Binding a pyridine nucleotide-disulphide oxidoreductase dimerisation domain

The target is an oxidoreductase dimerisation-domain protein from a marine sediment metagenome.

Target sequence: MLAHVASAQGKIVAENIMGHEAIFDDRMIPITIYTHPQVSSVGLTPDQAKENGYEISLGNFPFSASGKANAIDESEGFVQIVADINSGEILGSQMVGPDVSELIHLIAFAMQSELLIKDLSEMIASHPTLSEAVVEAALSCIGKPLHTIKI

The starting design is an 87-residue minibinder: GRHVTLSAEQRERLRERLENREGGEVSLPLDDDDPENPTQVFILRDPETDDHIAVILHRGNLYHFPAPEDPEELPAAVQAALDELNQ

In silico complex, binder last:
């Protein structure tokens, strides 16, 4: 989900009419902006997750580290995944990059199916593919130092 | 709070990205509270309309706004957004 700096400039009125019941349901609905590179999101942002009482792990993988992204000269951007550090629940994702309008559905489906971040990190992606960036971002969530959490 | 000001080099990179109609990341080495999630700025182009949006990744959150049509105005617009986000 994308927060608007433009809200300080006064233009989010129409979403209130549709958003009262749909705000809760919108967690599973992916959003894409079809720029180059594309922007996609689903679920909670890190701030929203913290506001809802979650302690989060934030995984990030840059497309500059993706073999496929480099091979097609589309290496700007990233995959970010927000997970509950305690349960491993996948809370949301934000992406900028090539074909993230398609990649976001891996997250949306994982959330709909109640998979944990560990399940996503174990997905077998073919090589070389952009989907590998999603696996790497999930591994980043798990690989963060968790000394206080592992107790 | 800490205020982050775009350097002359960062302002020039932002201007050039919009002026040259190139999409992509403008890496801004900004200090913030989370060095593992540094602030990043992207200037992205809609290939059908040739309009641009500015996207800011800040503390893991994405914010966006329409880029101004005049490239000379973009650095100030990004700075204003950063000032608001750092409050």
């Amino acid at each position: 989900m994308l927060a608007h700096v433009a809200s300080a400039q006064g233009k989010i009125v129409a979403e209130n009419i549709m958003g009262h019941e749909a705000i809760f349901d919108d967690r599973m609905i992916p959003i894409t902006i079809y720029t180059h590179p594309q922007v996609s999101s689903v679920g909670l942002t890190p701030d929203q997750a913290k506001e809802n009482g979650y302690e989060i792990s934030l995984g990030n993988f840059p497309f500059s580290a993706s073999g496929k992204a480099n091979a097609i000269d589309e290496s700007e951007g990233f995959v970010q995944i927000v997970a509950d550090i305690n349960s491993g629940e996948i809370l949301g994702s934000q992406m900028v990059g090539p074909d993230v309008s398609e990649l976001i559905h891996l997250i949306a489906f994982a959330m709909q199916s109640e998979l944990l971040i560990k399940d996503l990190s174990e997905m077998i992606a073919s090589h070389p593919t952009l989907s590998e960036a999603v696996v790497e971002a999930a591994l980043s969530c798990i690989g963060k130092p968790l000394h206080t959490i592992k107790i | 709070g800490r205020h982050v000001t775009l350097s002359a080099e960062q302002r020039e990179r932002l201007r050039e990205r919009l002026e040259n109609r190139e999409g992509g990341e403008v890496s801004l080495p900004l200090d913030d509270d989370d060095p593992e999630n540094p602030t990043q700025v992207f200037i992205l182009r809609d290939p059908e309309t040739d309009d641009h949006i500015a996207v800011i990744l800040h503390r893991g959150n994405l914010y966006h706004f329409p880029a101004p049509e005049d490239p000379e105005e973009l650095p100030a617009a990004v700075q204003a957004a950063l000032d608001e986000l750092n409050q």

The site spans target strand residues I33, V39, F78, Q80, Q94 and V96, loops around T35 and E76, and a helix carrying D47. All structures and binding outcomes here are computed, not measured. Replacements are always in the binder, and each trial is compared with the current lead, initially the starting design.

1. N37 grazes target L58, and F42 rests on target G77, F78 and V96. Should N37→F with F42→L bind worse than the current lead? Prediction: No, about the same. The binder shifts: F37 meets target L58 and N60, while L42 loses steady contact and the bonds to target E76 disappear. Gains may offset losses, and the lead stays.

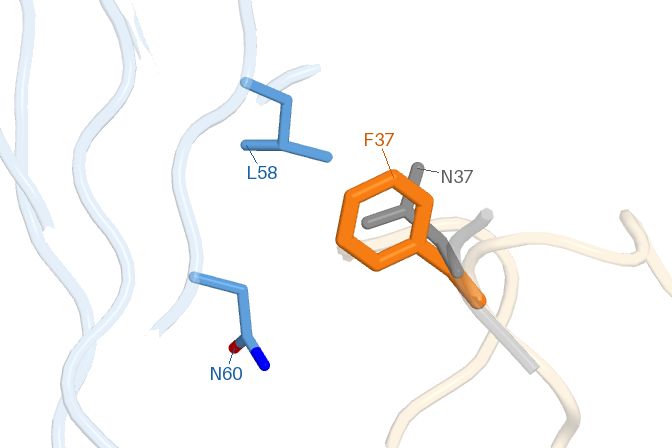
N37→F beside target L58 and N60, with old side chains gray, new ones orange and target residues blue. Here and below, any dashes link polar atoms that lie close in one sampled model; the description keeps to bonds found in a majority of the models.

2. The R45 backbone bonds to target H36, while L62 lies against target F78 and Q94, bonding to Q94 through its backbone. What do R45→K and L62→E do to engagement? Prediction: Probably much weaker engagement. No reliable binding arrangement emerges. Lysine preserves the charge, so the likelier cause is glutamate's carboxylate in a largely nonpolar patch.

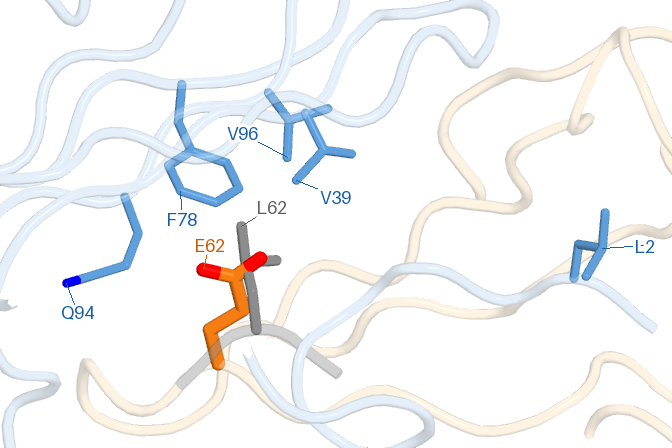
L62→E near target V39, F78, Q94 and V96.

3. Besides R45 and L62, this trial alters Y63, which brushes target D47, and H64, which contacts target I33. Is binding diminished by R45→E, L62→M, Y63→N and H64→I? Prediction: No, it is essentially unchanged. In a shifted pose, M62 still touches target Q94 and I64 reaches target V5, while E45 and N63 make little contact. Methionine plausibly preserves leucine's flexible, nonpolar character. The lead stays.

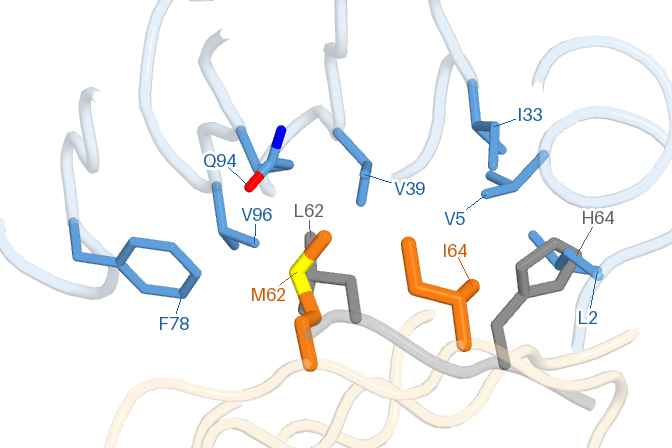
L62→M and H64→I near target V5, I33, F78 and Q94.

4. H58 has no lasting target contact, and the G60 backbone hydrogen-bonds to target Q80 and Q94. Should H58→F with G60→A bind worse? Prediction: No, it should bind better, and both replacements enter the current lead. A60 keeps the backbone bonds, and F58 makes no steady contact. The binder shifts, bringing N61 against target P46 and releasing R17 and G24 from target E76. Alanine may stiffen the loop, but neither replacement can be credited alone.

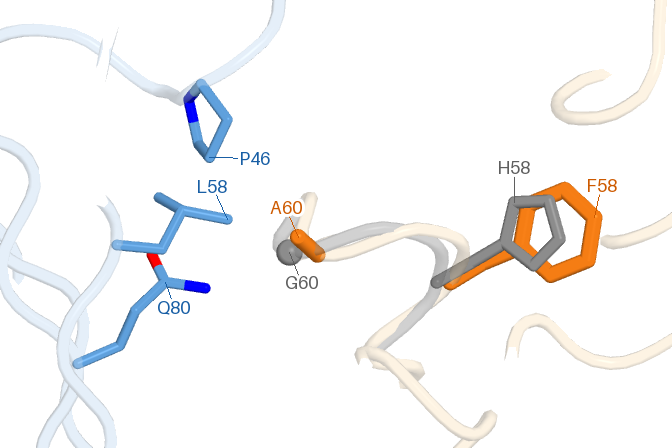
G60→A and H58→F near target P46, L58 and Q80.

5. L57 sits on target F78 and A60 bonds to target Q80 and Q94; L28 and D83 lack steady contacts. How do L28→A, L57→N, A60→G and D83→E affect engagement? Prediction: Probably weaker engagement. N57 and G60 keep those partners, and R17 regains its salt bridge to target E76. However, I53 leaves target I33 and T35, and L62 loses its backbone bond, suggesting the sheet sits less well.

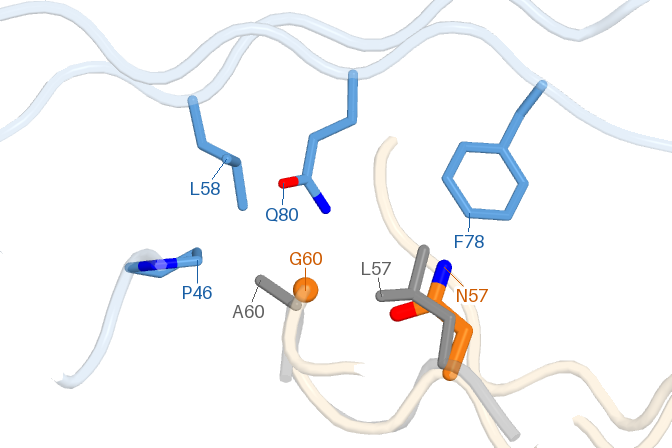
A60→G and L57→N near target F78 and Q80, with the old binder overlaid on the new pose.

6. The E25 and R45 backbones bond to target E76 and H36 respectively; F42 covers target G77 and F78, and L44 target T35 and P37. Is binding diminished by E25→V, F42→Y, L44→A and R45→E? Prediction: No, it is about level, so the lead stays. Y42 adds target V96, A44 keeps its partners, and V25 loses the bond. E45 retains its backbone bond despite the reversed charge, as suits a main-chain interaction.

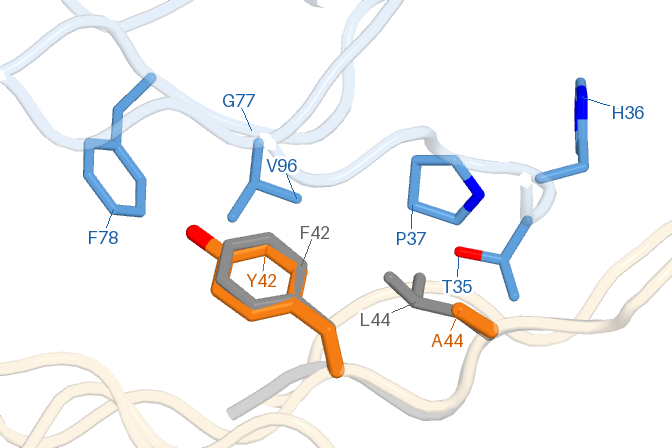
L44→A and F42→Y near target T35, P37, F78 and V96, with the old binder overlaid on the new pose.

7. E36 now has no steady partner, while N61 hydrogen-bonds to target T45 and D47 and touches target P46. Should E36→Q with N61→K bind worse? Prediction: Yes, far worse. The model cannot place the binder confidently. Although lysine might seem to suit an aspartate, it probably cannot reproduce the bonds of a short amide that both donates and accepts.

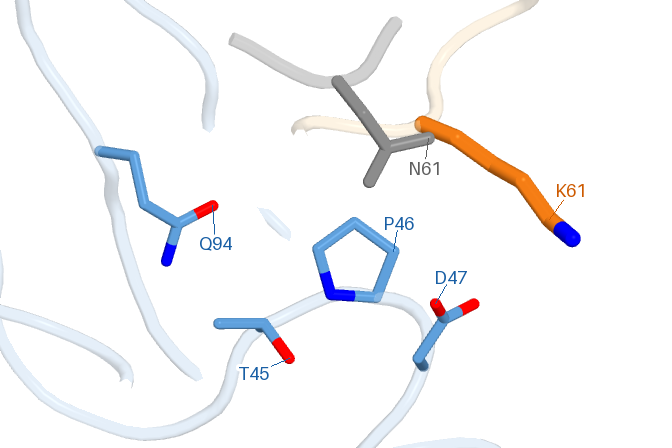
N61→K near target T45, P46 and D47.

8. L44 contacts target T35 and P37, V55 skims target V39 and V96, L57 meets target F78, and E36 is unpaired. What follows from E36→L, L44→F, V55→E and L57→Y? Prediction: Probably much weaker engagement. No convincing complex forms. The larger rings may crowd the interface, and E55 may bury a charge beside valines.

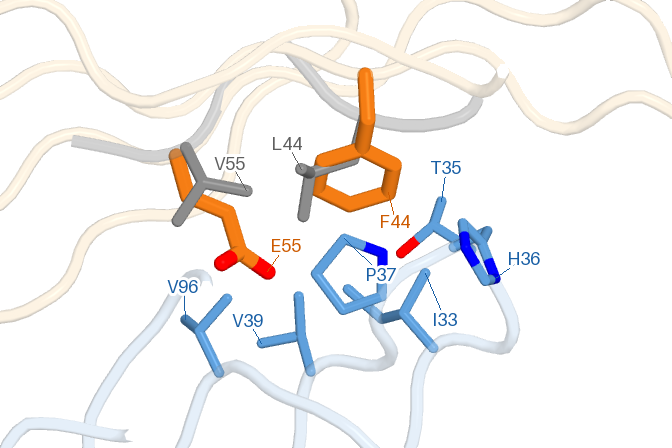
L44→F and V55→E near target T35, P37, V39 and V96, overlaid on the earlier pose.

9. G24 lightly touches target E76, and D46 target Y34 and T35; I53 lies on target I33 and T35, and L62 bonds to target Q94. Is binding diminished by G24→M, D46→Y, I53→P and L62→I? Prediction: Yes, severely. The binder's placement becomes uncertain. Proline lacks a backbone NH and may disrupt the strand, though the other replacements could contribute.

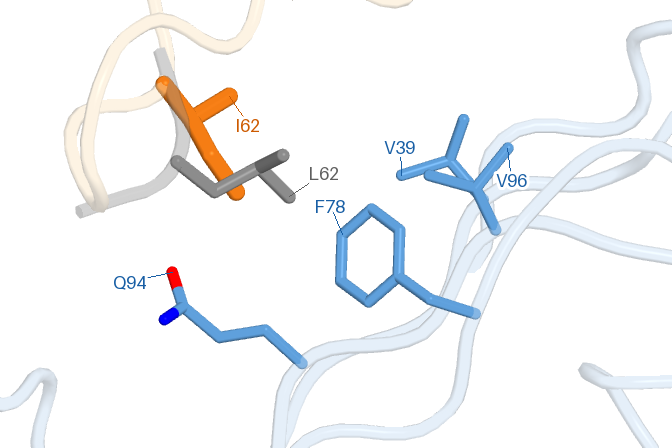
L62→I near target V39, F78, Q94 and V96, overlaid on the earlier pose.

10. E25 bonds to target E76, F42 covers target G77 and F78, L62 bonds to target Q94, and E36 is unpaired. Should E25→Q, E36→Y, F42→H and L62→V bind worse? Prediction: Yes, worse than the current lead. Q25 and H42 both bond to target E76, but H42 leaves target F78, V62 loses the backbone bond, and N61 loses target T45 and P46. These losses apparently outweigh the new contacts.

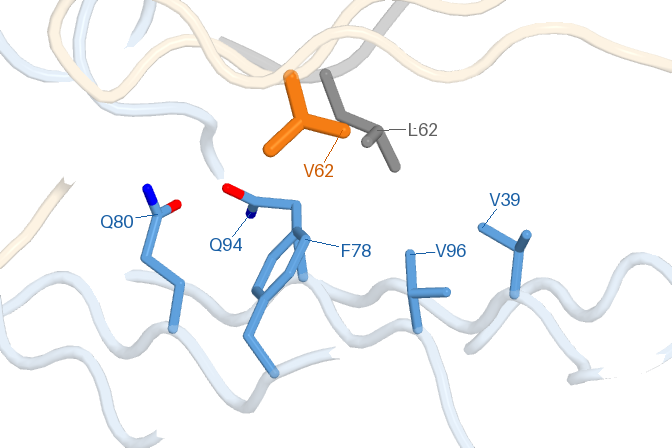
L62→V near target F78, Q80, Q94 and V96.

11. F42 contacts target G77 and F78, P47 target T35, I53 target I33 and T35, and L62 target Q94. What do F42→N, P47→I, I53→V and L62→F mean for engagement? Prediction: Probably much weaker engagement. No dependable pose is found. Reshaping so much of the nonpolar face at once may spoil its fit.

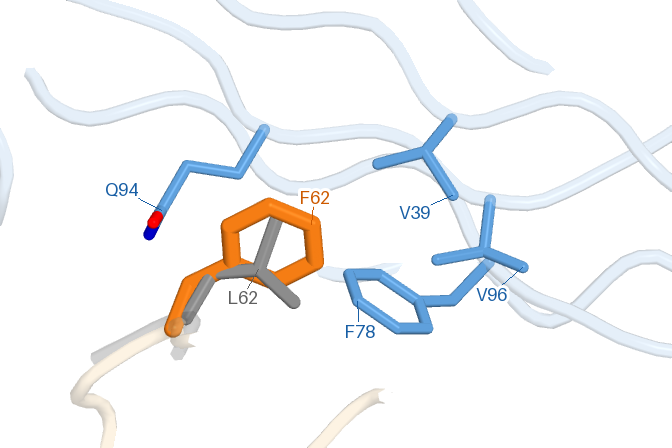
L62→F near target V39, F78, Q94 and V96, overlaid on the earlier pose.

12. P47 rests against target T35, while E36 lacks a steady partner. Is binding diminished by E36→W with P47→F? Prediction: Yes, diminished. W36 finds no lasting contact and F47 only brushes target Y34, though N37 gains a bond to target N60. Compact proline probably fits against the threonine better than a bulky ring.

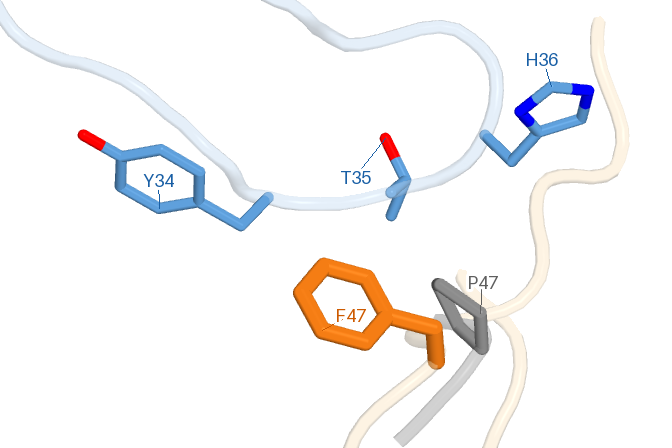
P47→F near target Y34, T35 and H36.

13. L44 touches target T35 and P37, and V55 lies just within reach of target V39 and V96. Should L44→Q with V55→W bind worse? Prediction: Yes, far worse. The binder has no well-defined placement. Tryptophan may be too large here, and glutamine too polar for a spot that accepts leucine or alanine.

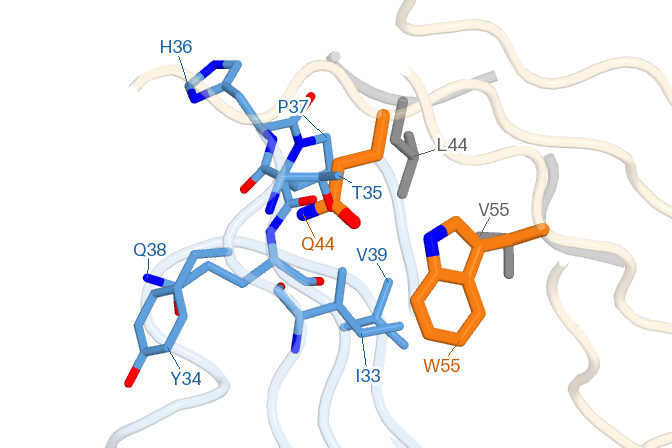
L44→Q and V55→W near target I33, T35, P37 and V39, overlaid on the earlier pose.

14. The E25 backbone bonds to target E76 and I53 lies on target I33 and T35; V41 and H52 lack steady contacts. How do E25→Q, V41→A, H52→F and I53→L affect engagement? Prediction: Probably stronger engagement, and all four enter the current lead. Q25 keeps its bond, leans on target E76 and adds a bond to the target G77 backbone. L53 keeps the same partners, while A41 and F52 gain none. Removing a negative charge beside E76 may help, although Q25 also appears in the weaker trial 10.

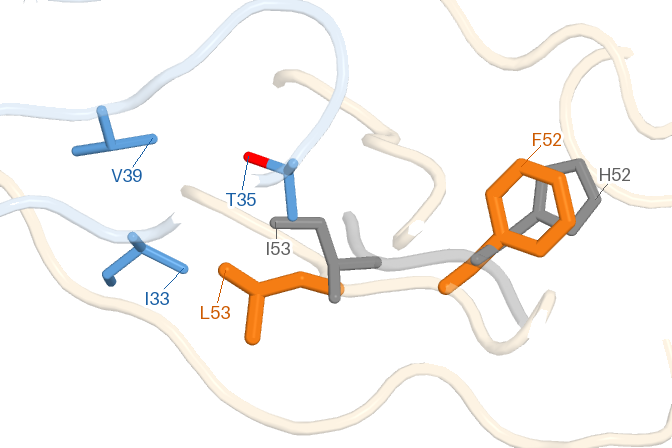
I53→L and H52→F near target I33, T35 and V39.

15. L44 meets target T35 and P37, N61 bonds to target T45 and D47, A81 grazes target L2 and V5, and Q40 is unengaged. Is binding diminished by Q40→L, L44→H, N61→M and A81→W? Prediction: Yes, greatly. No credible pose results. Methionine cannot supply asparagine's side-chain hydrogen bonds, and the rings at 44 and 81 may add crowding.

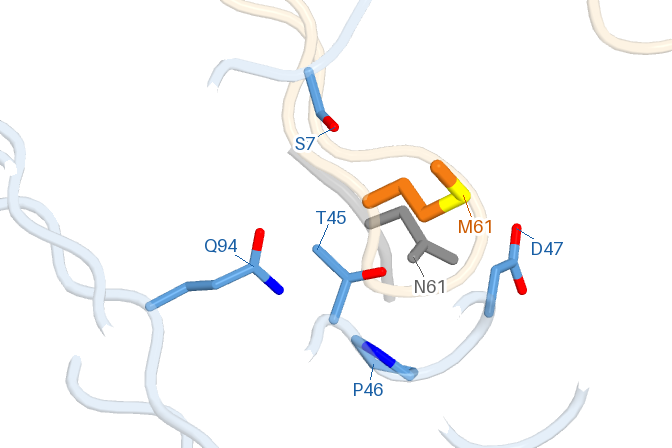
N61→M near target T45, P46 and D47, overlaid on the earlier pose.

16. F42 spreads over target G77, F78 and V96; E36 skims target N60, and A81 and E84 skim target L2 and V5. Should E36→S, F42→I, A81→I and E84→D bind worse? Prediction: Yes, much worse. The model settles on no clear arrangement. Losing the ring may matter, but leucine is tolerated there in trial 1, so the contacts leave the cause unclear.

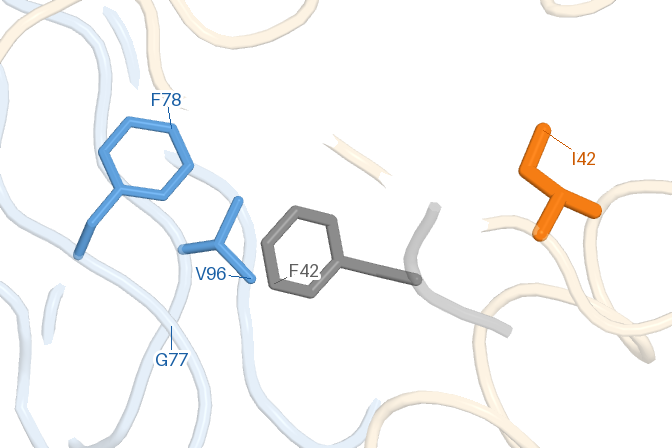
F42→I near target G77, F78 and V96, overlaid on the earlier pose.

17. Q25 bonds to target E76 and G77, and N61 to target T45 and D47; F65 touches target L2, and L85 target V5. What do Q25→R, N61→S, F65→Y and L85→Y do to engagement? Prediction: Probably much weaker engagement. The complex cannot be modelled with confidence. Serine may be too short to replace asparagine's bonds, and the tyrosines bring hydroxyls toward nonpolar partners.

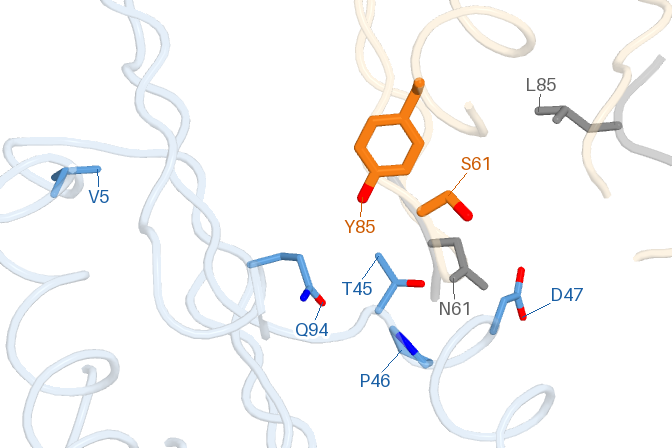
N61→S and L85→Y near target V5, T45, P46 and D47.

The best design comes from trial 14 and carries E25→Q, V41→A, H52→F, I53→L, H58→F and G60→A. It has a confidently modelled interface and is predicted to bind far better than the start.

Final sequence: GRHVTLSAEQRERLRERLENREGGQVSLPLDDDDPENPTQAFILRDPETDDFLAVILFRANLYHFPAPEDPEELPAAVQAALDELNQ

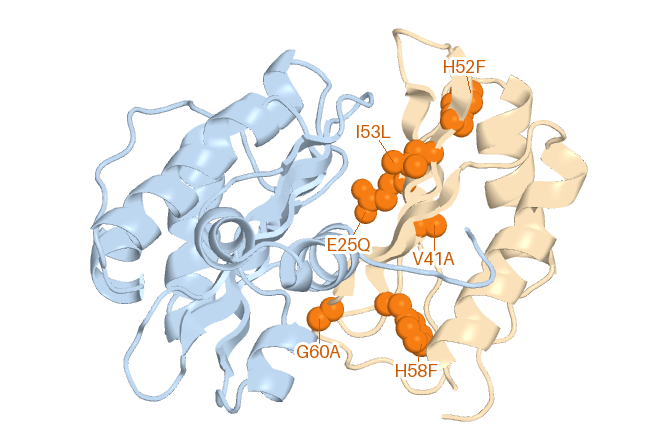
The final complex, with the target pale blue, the binder pale orange and side chains changed from the start as orange spheres.

The predictions favor a largely nonpolar binder sheet held by hydrogen bonds. Binder F42, L57 and L62 cover target F78, while L44, P47 and L53 meet the target stretch from I33 to P37, and Y63, F65 and L85 touch target L2 or V5. Binder position 42 also accepts tyrosine, 44 alanine and 62 methionine.

For polar contacts, the predictions favor binder N61 beside target T45 and D47, and neutral Q25 beside target E76 and G77. Backbone bonds join binder 45 to target H36, and binder A60 and L62 to target Q94.

They disfavor replacing binder N61, putting charge or bulk at 55 or 62, proline at 53, and large or polar residues at 44. Every variant replacing binder E36 also fares worse, though its contacts do not explain why. Because replacements always come in groups, these position-by-position preferences remain inferences.